# Nanobody variants against a Trp-rich protein from Massilia

A site that mixes hydrophobic and charged side chains poses a chemical problem: a binder has to cover the nonpolar surface without burying a charge that has no partner. The target here, a TIGR02450 family Trp-rich protein from Massilia, presented such a site, with leucines, isoleucines and a tryptophan among acidic and basic residues on its strands and loops. All structures, and the effect of every mutation, were computed rather than measured.

Target sequence: MNPLHPKKLLLSKWTALAPVNKEKHFIVIKVIEPEQPGEAVEWVDIDAVHSRQTRRIAWKTLRDETQWRQGWL

Starting nanobody sequence: QLQLVESGGGLVQPGGSLRLSCEASGFISGIIDRYWYRQAPGKQRELVAFILPDGITGYADSVKGRFTISRDNAKNTVYLQMNSLRPEDTAIYYCVTEVRRGGENDHYWGKGTPVTVSS

Predicted structure:
């Protein structure tokens, strides 16, 4: 999953390789603007498609290829 | 190239209803996900609803139970039924369509249709 550009993550699809609570498939629904102008994007909101729950996560977590694959597998 | 035309926006009183439409035309091959986003003045764009090719839908918490996304694939059109409208629903509503093109997916945005909820 390299490289990732955080401002291009909007509407990207992800598969959790070790699903919790049957939450396997996700969509990035929001890229969170930093509180201070000029700071890097740190957070995204992901939506678990099955449960329809939204969580805020550090976008760099998606780089971990042992936990996440891009696309819905 | 893909063109998206939103319609159905306007001025409505609180508690009212509107039905937004978004027709896709031009290069319609490879259309997969359909979305509605909105942007209120001074705010970041936010997801309202989505519908996937298999019919799975999702909604922002702020609109659950009031808004319904649907589609008519024969017309390449996606709809947003908005009921029990509130002043905080005031925004420009954008149709967004994901298209699969080779090894990448592209997202196309419509020009938006304004919705104003005001007494």
């Amino acid at each position: 999953m390299n490289p990732l550009h955080p401002k291009k993550l909007l509407l990207s699809k992800w598969t959790a390789l070790a699903p919790v609570n049957k939450e396997k498939h996700f969509i990035v629904i929001k890229v969170i603007e930093p509180e201070q102008p000029g700071e890097a994007v740190e957070w995204v909101d992901i939506d678990a498609v099955h449960s329809r729950q939204t969580r805020r996560i550090a976008w760099k977590t998606l780089r971990d290829e042992t936990q996440w694959r891009q696309g819905w597998l | 190239q893909l063109q998206l035309v939103e319609s159905g926006g306007g001025l409505v009183q609180p508690g009212g209803s509107l039905r937004l439409s978004c027709e896709a035309s031009g290069f319609i091959s490879g259309i997969i996900d359909r979305y509605w986003y909105r942007q209120a003045p001074g705010k970041q764009r936010e997801l309202v609803a989505f519908i996937l090719p298999d019919g799975i839908t999702g909604y922002a918490d702020s609109v659950k139970g009031r808004f319904t996304i649907s589609r008519d694939n024969a017309k390449n059109t996606v709809y947003l039924q908005m009921n029990s409208l509130r002043p905080e629903d005031t925004a420009i509503y954008y149709c967004v369509t994901e298209v699969r093109r080779g090894g990448e997916n592209d997202h196309y945005w419509g020009k938006g249709t304004p919705v104003t909820v005001s007494s």

Residues are numbered sequentially along each chain, not by an antibody scheme. Each variant was made from the best design so far, called the baseline, and compared with it.

In the starting model, the nanobody used its framework as well as its three complementarity-determining regions (CDRs). Framework residues Y37, L47 and W109 lay against target L11, I29 and L10, respectively. Binder D33 and E98 formed salt bridges with target K13, and binder T57 made a backbone hydrogen bond to target R52.

## The CDR2 face

F50H came out far behind the baseline in the prediction. The original phenylalanine, in CDR2, only grazed target D47. The variant could not be placed reliably on the target, so the histidine's contacts were unknown. Histidine is smaller and more polar than phenylalanine, and the position may have needed a nonpolar ring, although so slight a contact did not explain the size of the loss.

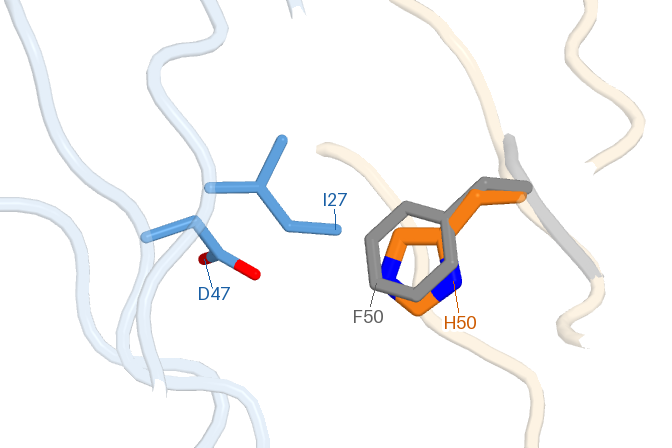
F50H is overlaid on the baseline pose near target I27 and D47, with the old side chain in gray, the new one in orange and target residues in blue. Dashes in these pictures mark polar contacts in a single prediction; the description keeps to bonds found in a majority of the models.

L52D also fell far behind. In the baseline, this CDR2 leucine rested against target W72, whereas the aspartate variant had no dependable binding geometry. A short, charged side chain is costly to remove from water and offers an indole ring little nonpolar surface, which probably accounted for the result.

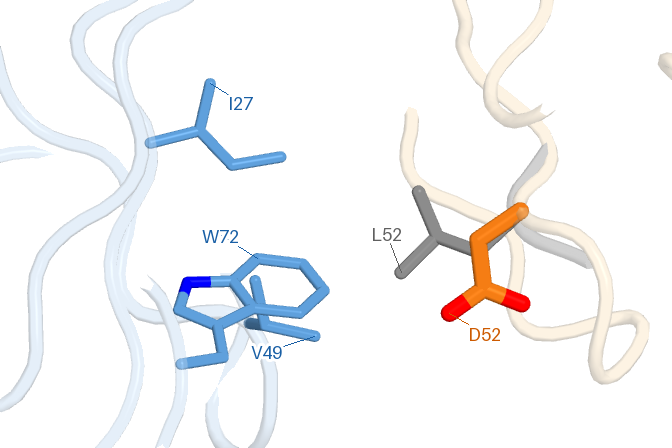
L52D is overlaid on the baseline pose with target I27, V49 and W72.

The prediction put I56G far behind the baseline. Binder I56, further along CDR2, made only glancing contact with target V49 and R52, and the position of the glycine variant on the target was uncertain. Those contacts seemed too light to explain the outcome alone. The branched isoleucine may have helped to shape the loop, a role that flexible glycine would fill poorly.

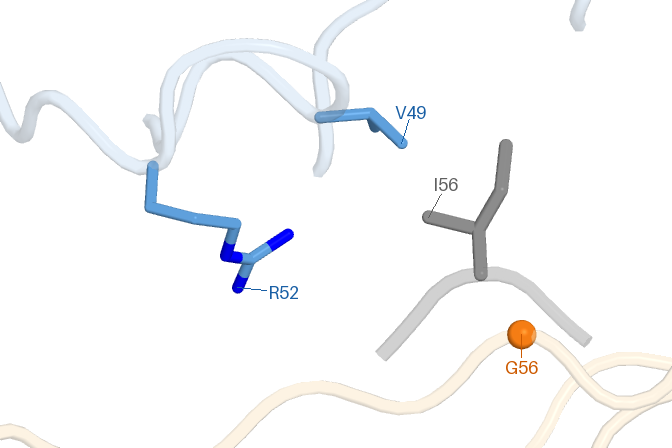
I56G is shown with target V49 and R52.

## CDR1 at target K13 and L11

With D33W, the design came out far behind. The aspartate in CDR1 had formed a salt bridge with target K13, and no well-defined complex was obtained after its replacement. Tryptophan removed the negative charge and added a bulky ring. Either could have mattered, but the simplest inference was that the lysine favored an acidic partner here, even with binder E98 still present.

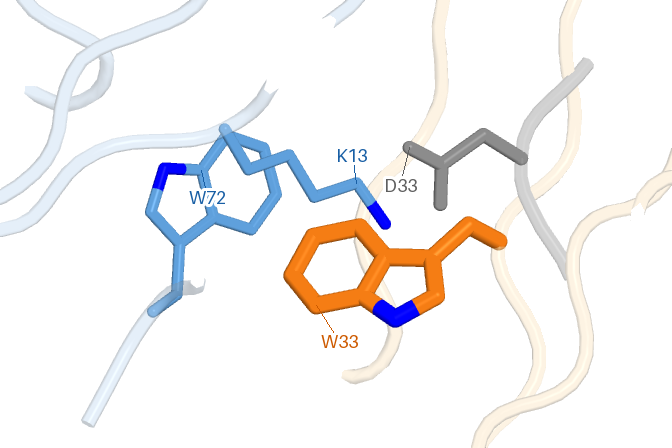
D33W is shown with target K13 and W72.

Y35R likewise trailed the baseline by a wide margin. The CDR1 tyrosine had packed against target L11, while the arginine variant yielded no trustworthy arrangement. An aromatic ring gives leucine a broad, flat surface. Arginine replaced that surface with a flexible, positively charged chain, which was probably a poor match for a hydrophobic patch near target K13.

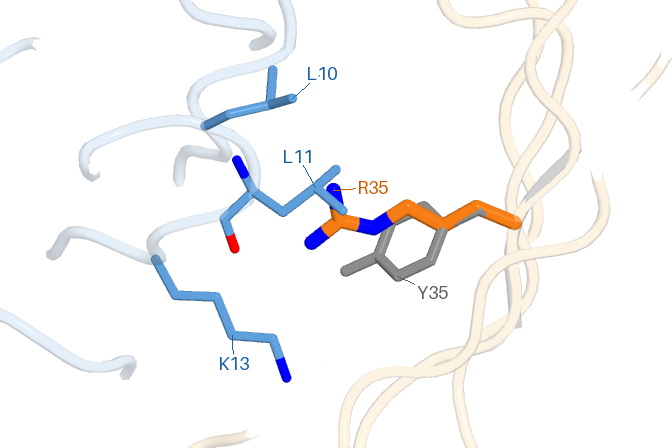
Y35R is overlaid on the baseline pose with target L10, L11 and K13.

## CDR2 at target W72

L52I came out behind the baseline, which was still the starting design. The loss was smaller than with aspartate, but the leucine's contact with target W72 again gave way to an uncertain complex. Isoleucine matches leucine in size and is similarly hydrophobic, yet it branches closer to the backbone. Shape therefore appeared to matter along with nonpolar character.

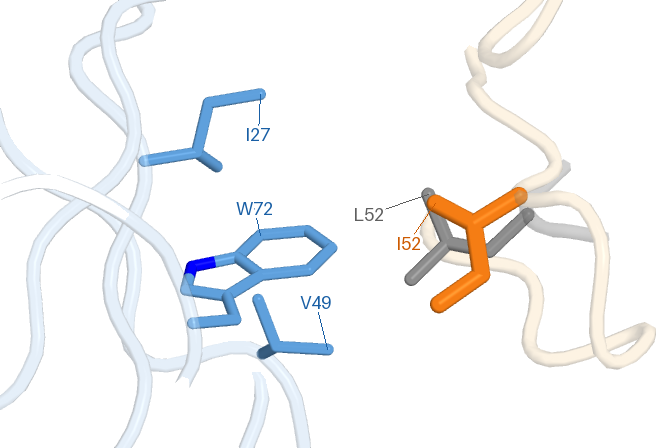
L52I is shown with target I27, V49 and W72.

L52E finished far behind in the prediction. No reliable contacts could be assigned to the glutamate in place of the leucine's packing against target W72. Glutamate reaches one methylene further than aspartate, and their similar outcomes suggested that a carboxylate was unsuitable here at either length.

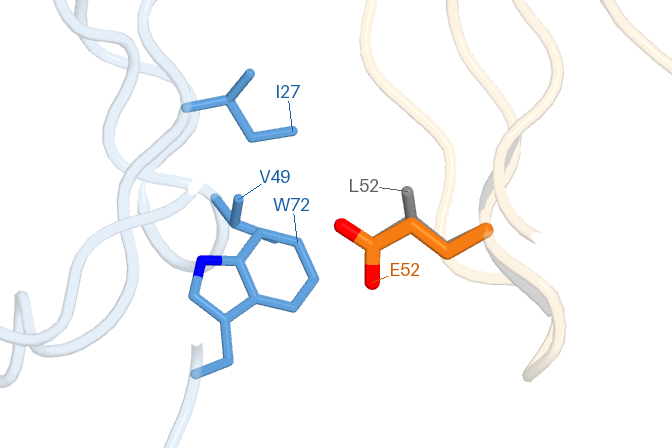
L52E is overlaid on the baseline pose with target I27, V49 and W72.

L52W, too, left the design far behind. In principle, a tryptophan could have stacked against target W72 where the leucine had lain, but the prediction did not settle on a binding mode. The ring may have been too large for the space. Taken together, the mutations at binder position 52 pointed to a preference for a medium-sized, nonpolar side chain with the branching of leucine.

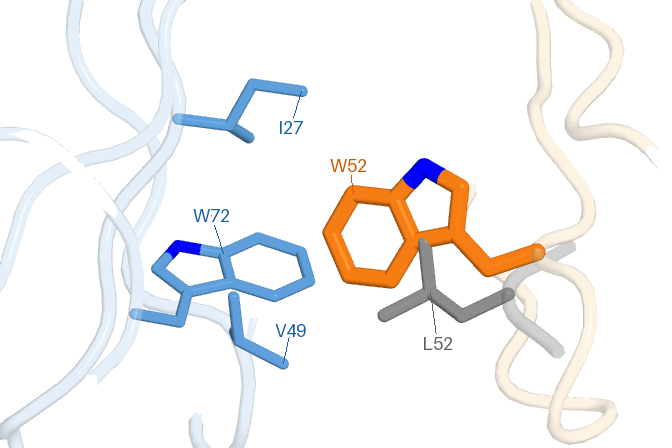
L52W is shown with target I27, V49 and W72.

## CDR3 near target L11, and position 53 in CDR2

H107M came out far behind the baseline. The CDR3 histidine had sat against target L11, and the methionine variant could not be positioned with confidence. Methionine is ordinarily a reasonable neighbor for leucine, so hydrophobic contact alone seemed insufficient. The histidine's compact ring or its polar nitrogens may have contributed.

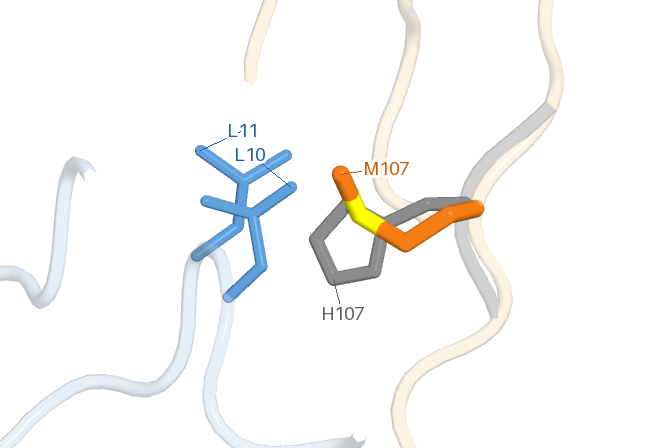
H107M is overlaid on the baseline pose with target L10 and L11.

The prediction also placed H107R far behind. Where histidine had covered part of target L11, the arginine's contacts remained undetermined because the complex was poorly defined. Arginine can donate hydrogen bonds, but it is longer and carries a full positive charge, and these properties may have suited the leucine surface badly.

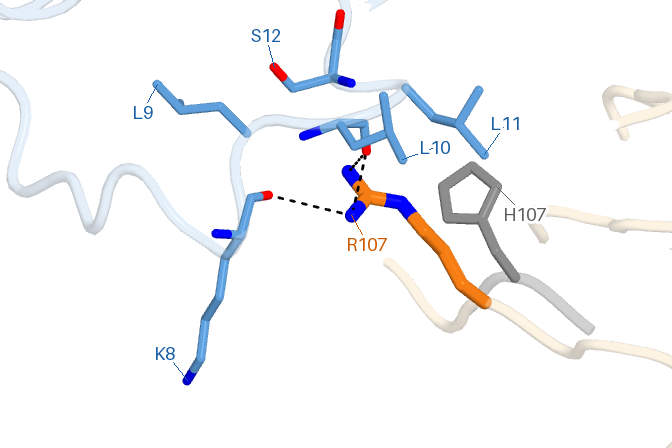
H107R is shown with target K8, L9, L10, L11 and S12.

P53I came out ahead in the prediction and became the new baseline. Neither the proline nor the isoleucine at this CDR2 position made a consistent contact with the target, so the contacts did not explain the gain. Proline restricts the backbone, and replacing it might have let the loop around binder L52 settle more favorably. The mutation was carried forward.

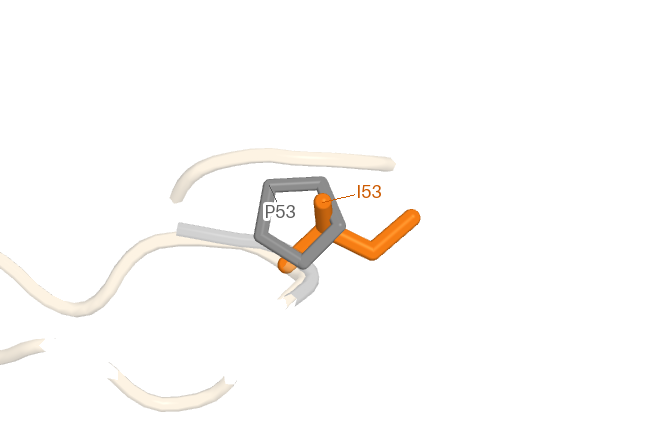
P53I is shown with no target residue close enough to be drawn.

V96W fell far behind this new baseline. The valine, at the base of CDR3, had only brushed target L11, and the tryptophan variant gave no dependable model of the complex. A light contact does not necessarily mean that there is room to fill. The much larger ring may have crowded the binder side chains already gathered around the target leucine.

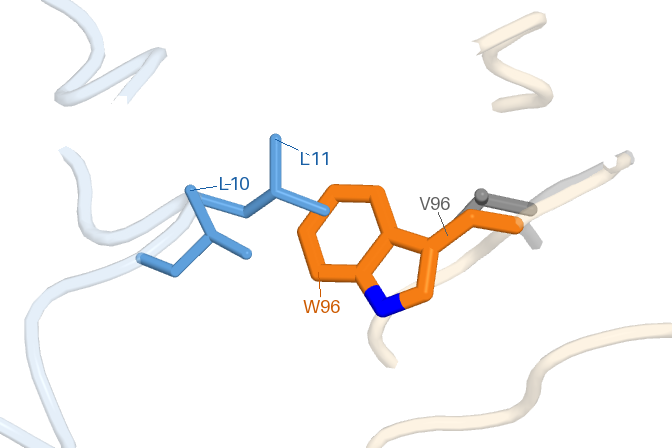
V96W is overlaid on the baseline pose with target L10 and L11.

H107F also ended far behind. Phenylalanine kept an aromatic ring where histidine had met target L11, yet the variant's placement was unreliable. Methionine, arginine and phenylalanine had thus all fared poorly at this position. One reading was that it favored a side chain that was both compact and polar, although the packing contact alone could not establish this.

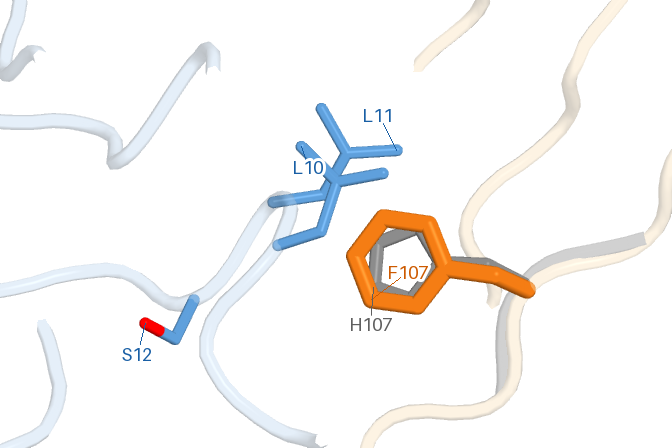
H107F is overlaid on the baseline pose with target L10, L11 and S12.

## CDR2 near target D47 and R52

G58R came out far ahead of the baseline in the prediction. Glycine at this CDR2 position had scarcely reached target R52. The arginine formed a salt bridge with target D47, made a hydrogen bond to the backbone of target R52 and also packed against that residue. Elsewhere, binder F50 gained a packing contact with target I27.

Arginine probably suited this spot because its guanidinium group can pair with a carboxylate and donate hydrogen bonds, while its long chain supplies packing surface. These interactions apparently outweighed any repulsion from the target's own arginine. G58R joined P53I in the baseline.

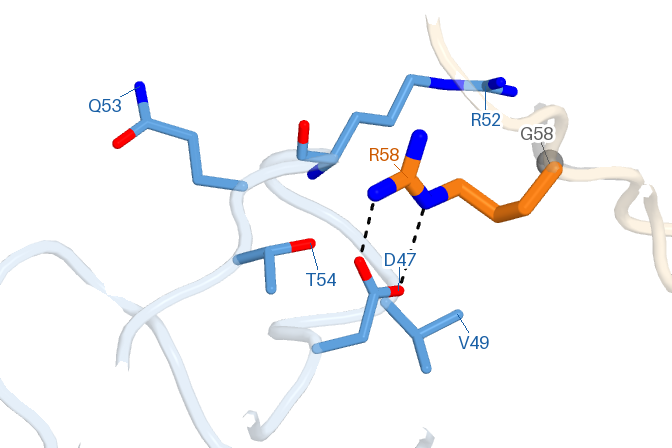
G58R is shown with target D47, V49, R52, Q53 and T54.

R58Y dropped the design far behind the updated baseline. The tyrosine lay against target D47, but the salt bridge was gone, as were the hydrogen bond and packing with target R52. Binder Q44, in the framework, also lost its packing against target K30. Because another large side chain could not stand in for arginine, the benefit at position 58 seemed to depend on charge and hydrogen-bond geometry more than on bulk.

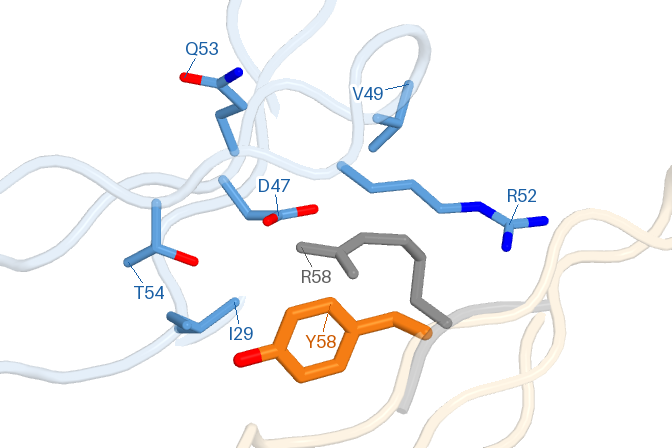
R58Y is shown with target I29, D47, V49, R52, Q53 and T54.

I56Y came out far behind as well. In this baseline, binder I56 lightly touched target V49 and H50, whereas the tyrosine made only marginal contact with target R52. Binder H107 gained a hydrogen bond to the backbone of target L10, which showed that an added contact need not bring a better outcome. The contacts did not account for the loss. With both glycine and tyrosine disfavored, position 56 may have needed a medium-sized aliphatic residue to support CDR2.

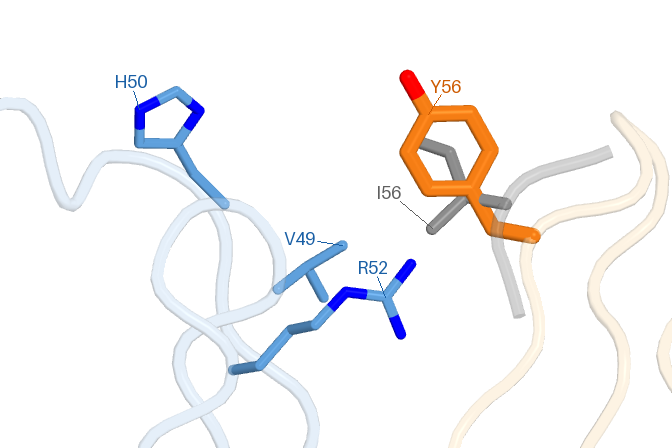
I56Y is shown with target V49, H50 and R52.

## Position 34 in CDR1

R34K finished about level with the baseline and was not carried forward. Although it lay between the contacting binder residues D33 and Y35, position 34 had no persistent contact with the target as either arginine or lysine. A neutral outcome was consistent with a mutation that preserved charge outside the contact surface.

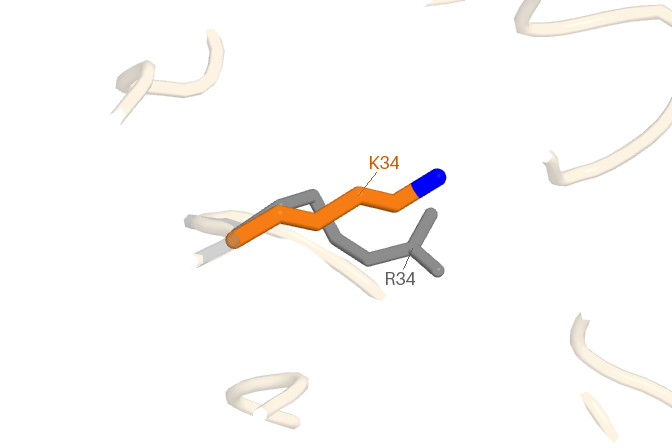
R34K is shown with no target residue near enough to be drawn.

## The whole interface

The best design carried P53I/G58R. It came out far ahead of the starting nanobody, and its interface was predicted with confidence.

Final nanobody sequence: QLQLVESGGGLVQPGGSLRLSCEASGFISGIIDRYWYRQAPGKQRELVAFILIDGITRYADSVKGRFTISRDNAKNTVYLQMNSLRPEDTAIYYCVTEVRRGGENDHYWGKGTPVTVSS

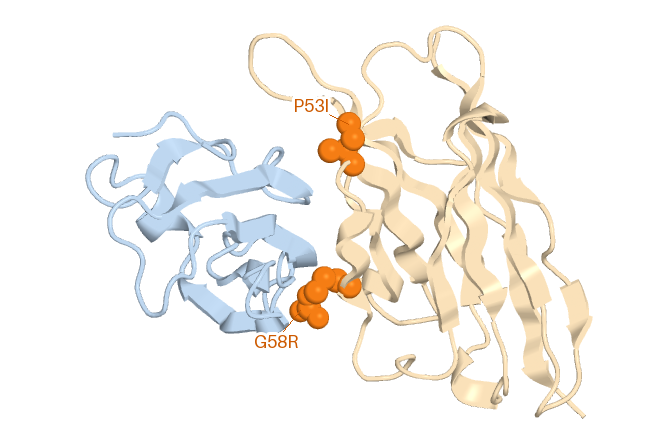
The whole final complex is shown with the target in pale blue, the binder in pale orange and the side chains changed by P53I/G58R as orange spheres.

The predictions favored a binder that covered the target's nonpolar surface with closely fitting side chains. Binder Y35, Y37 and H107 surrounded target L11, binder F50 met target I27, and binder L52 met target W72. In the framework, W109 and L47 covered target L10 and I29, while Y37 and Q44 hydrogen-bonded to the target backbone at I29 and V31. These framework positions were not varied, so their importance rested on the modelled contacts alone.

The predictions also favored complementary charges: acidic residues at binder positions 33 and 98 for target K13, although only 33 was tested, and arginine at 58 for target D47 and the backbone of R52. Isoleucine was preferred at binder positions 53 and 56, possibly for loop shape. The changes to avoid in the binder were added charge at 35, 52 or 107, large rings at 33, 52, 56 or 96, glycine at 56 and loss of the arginine at 58. Even the close substitutions F50H, L52I and H107F were disfavored, which suggested that this site required a match in both shape and polarity.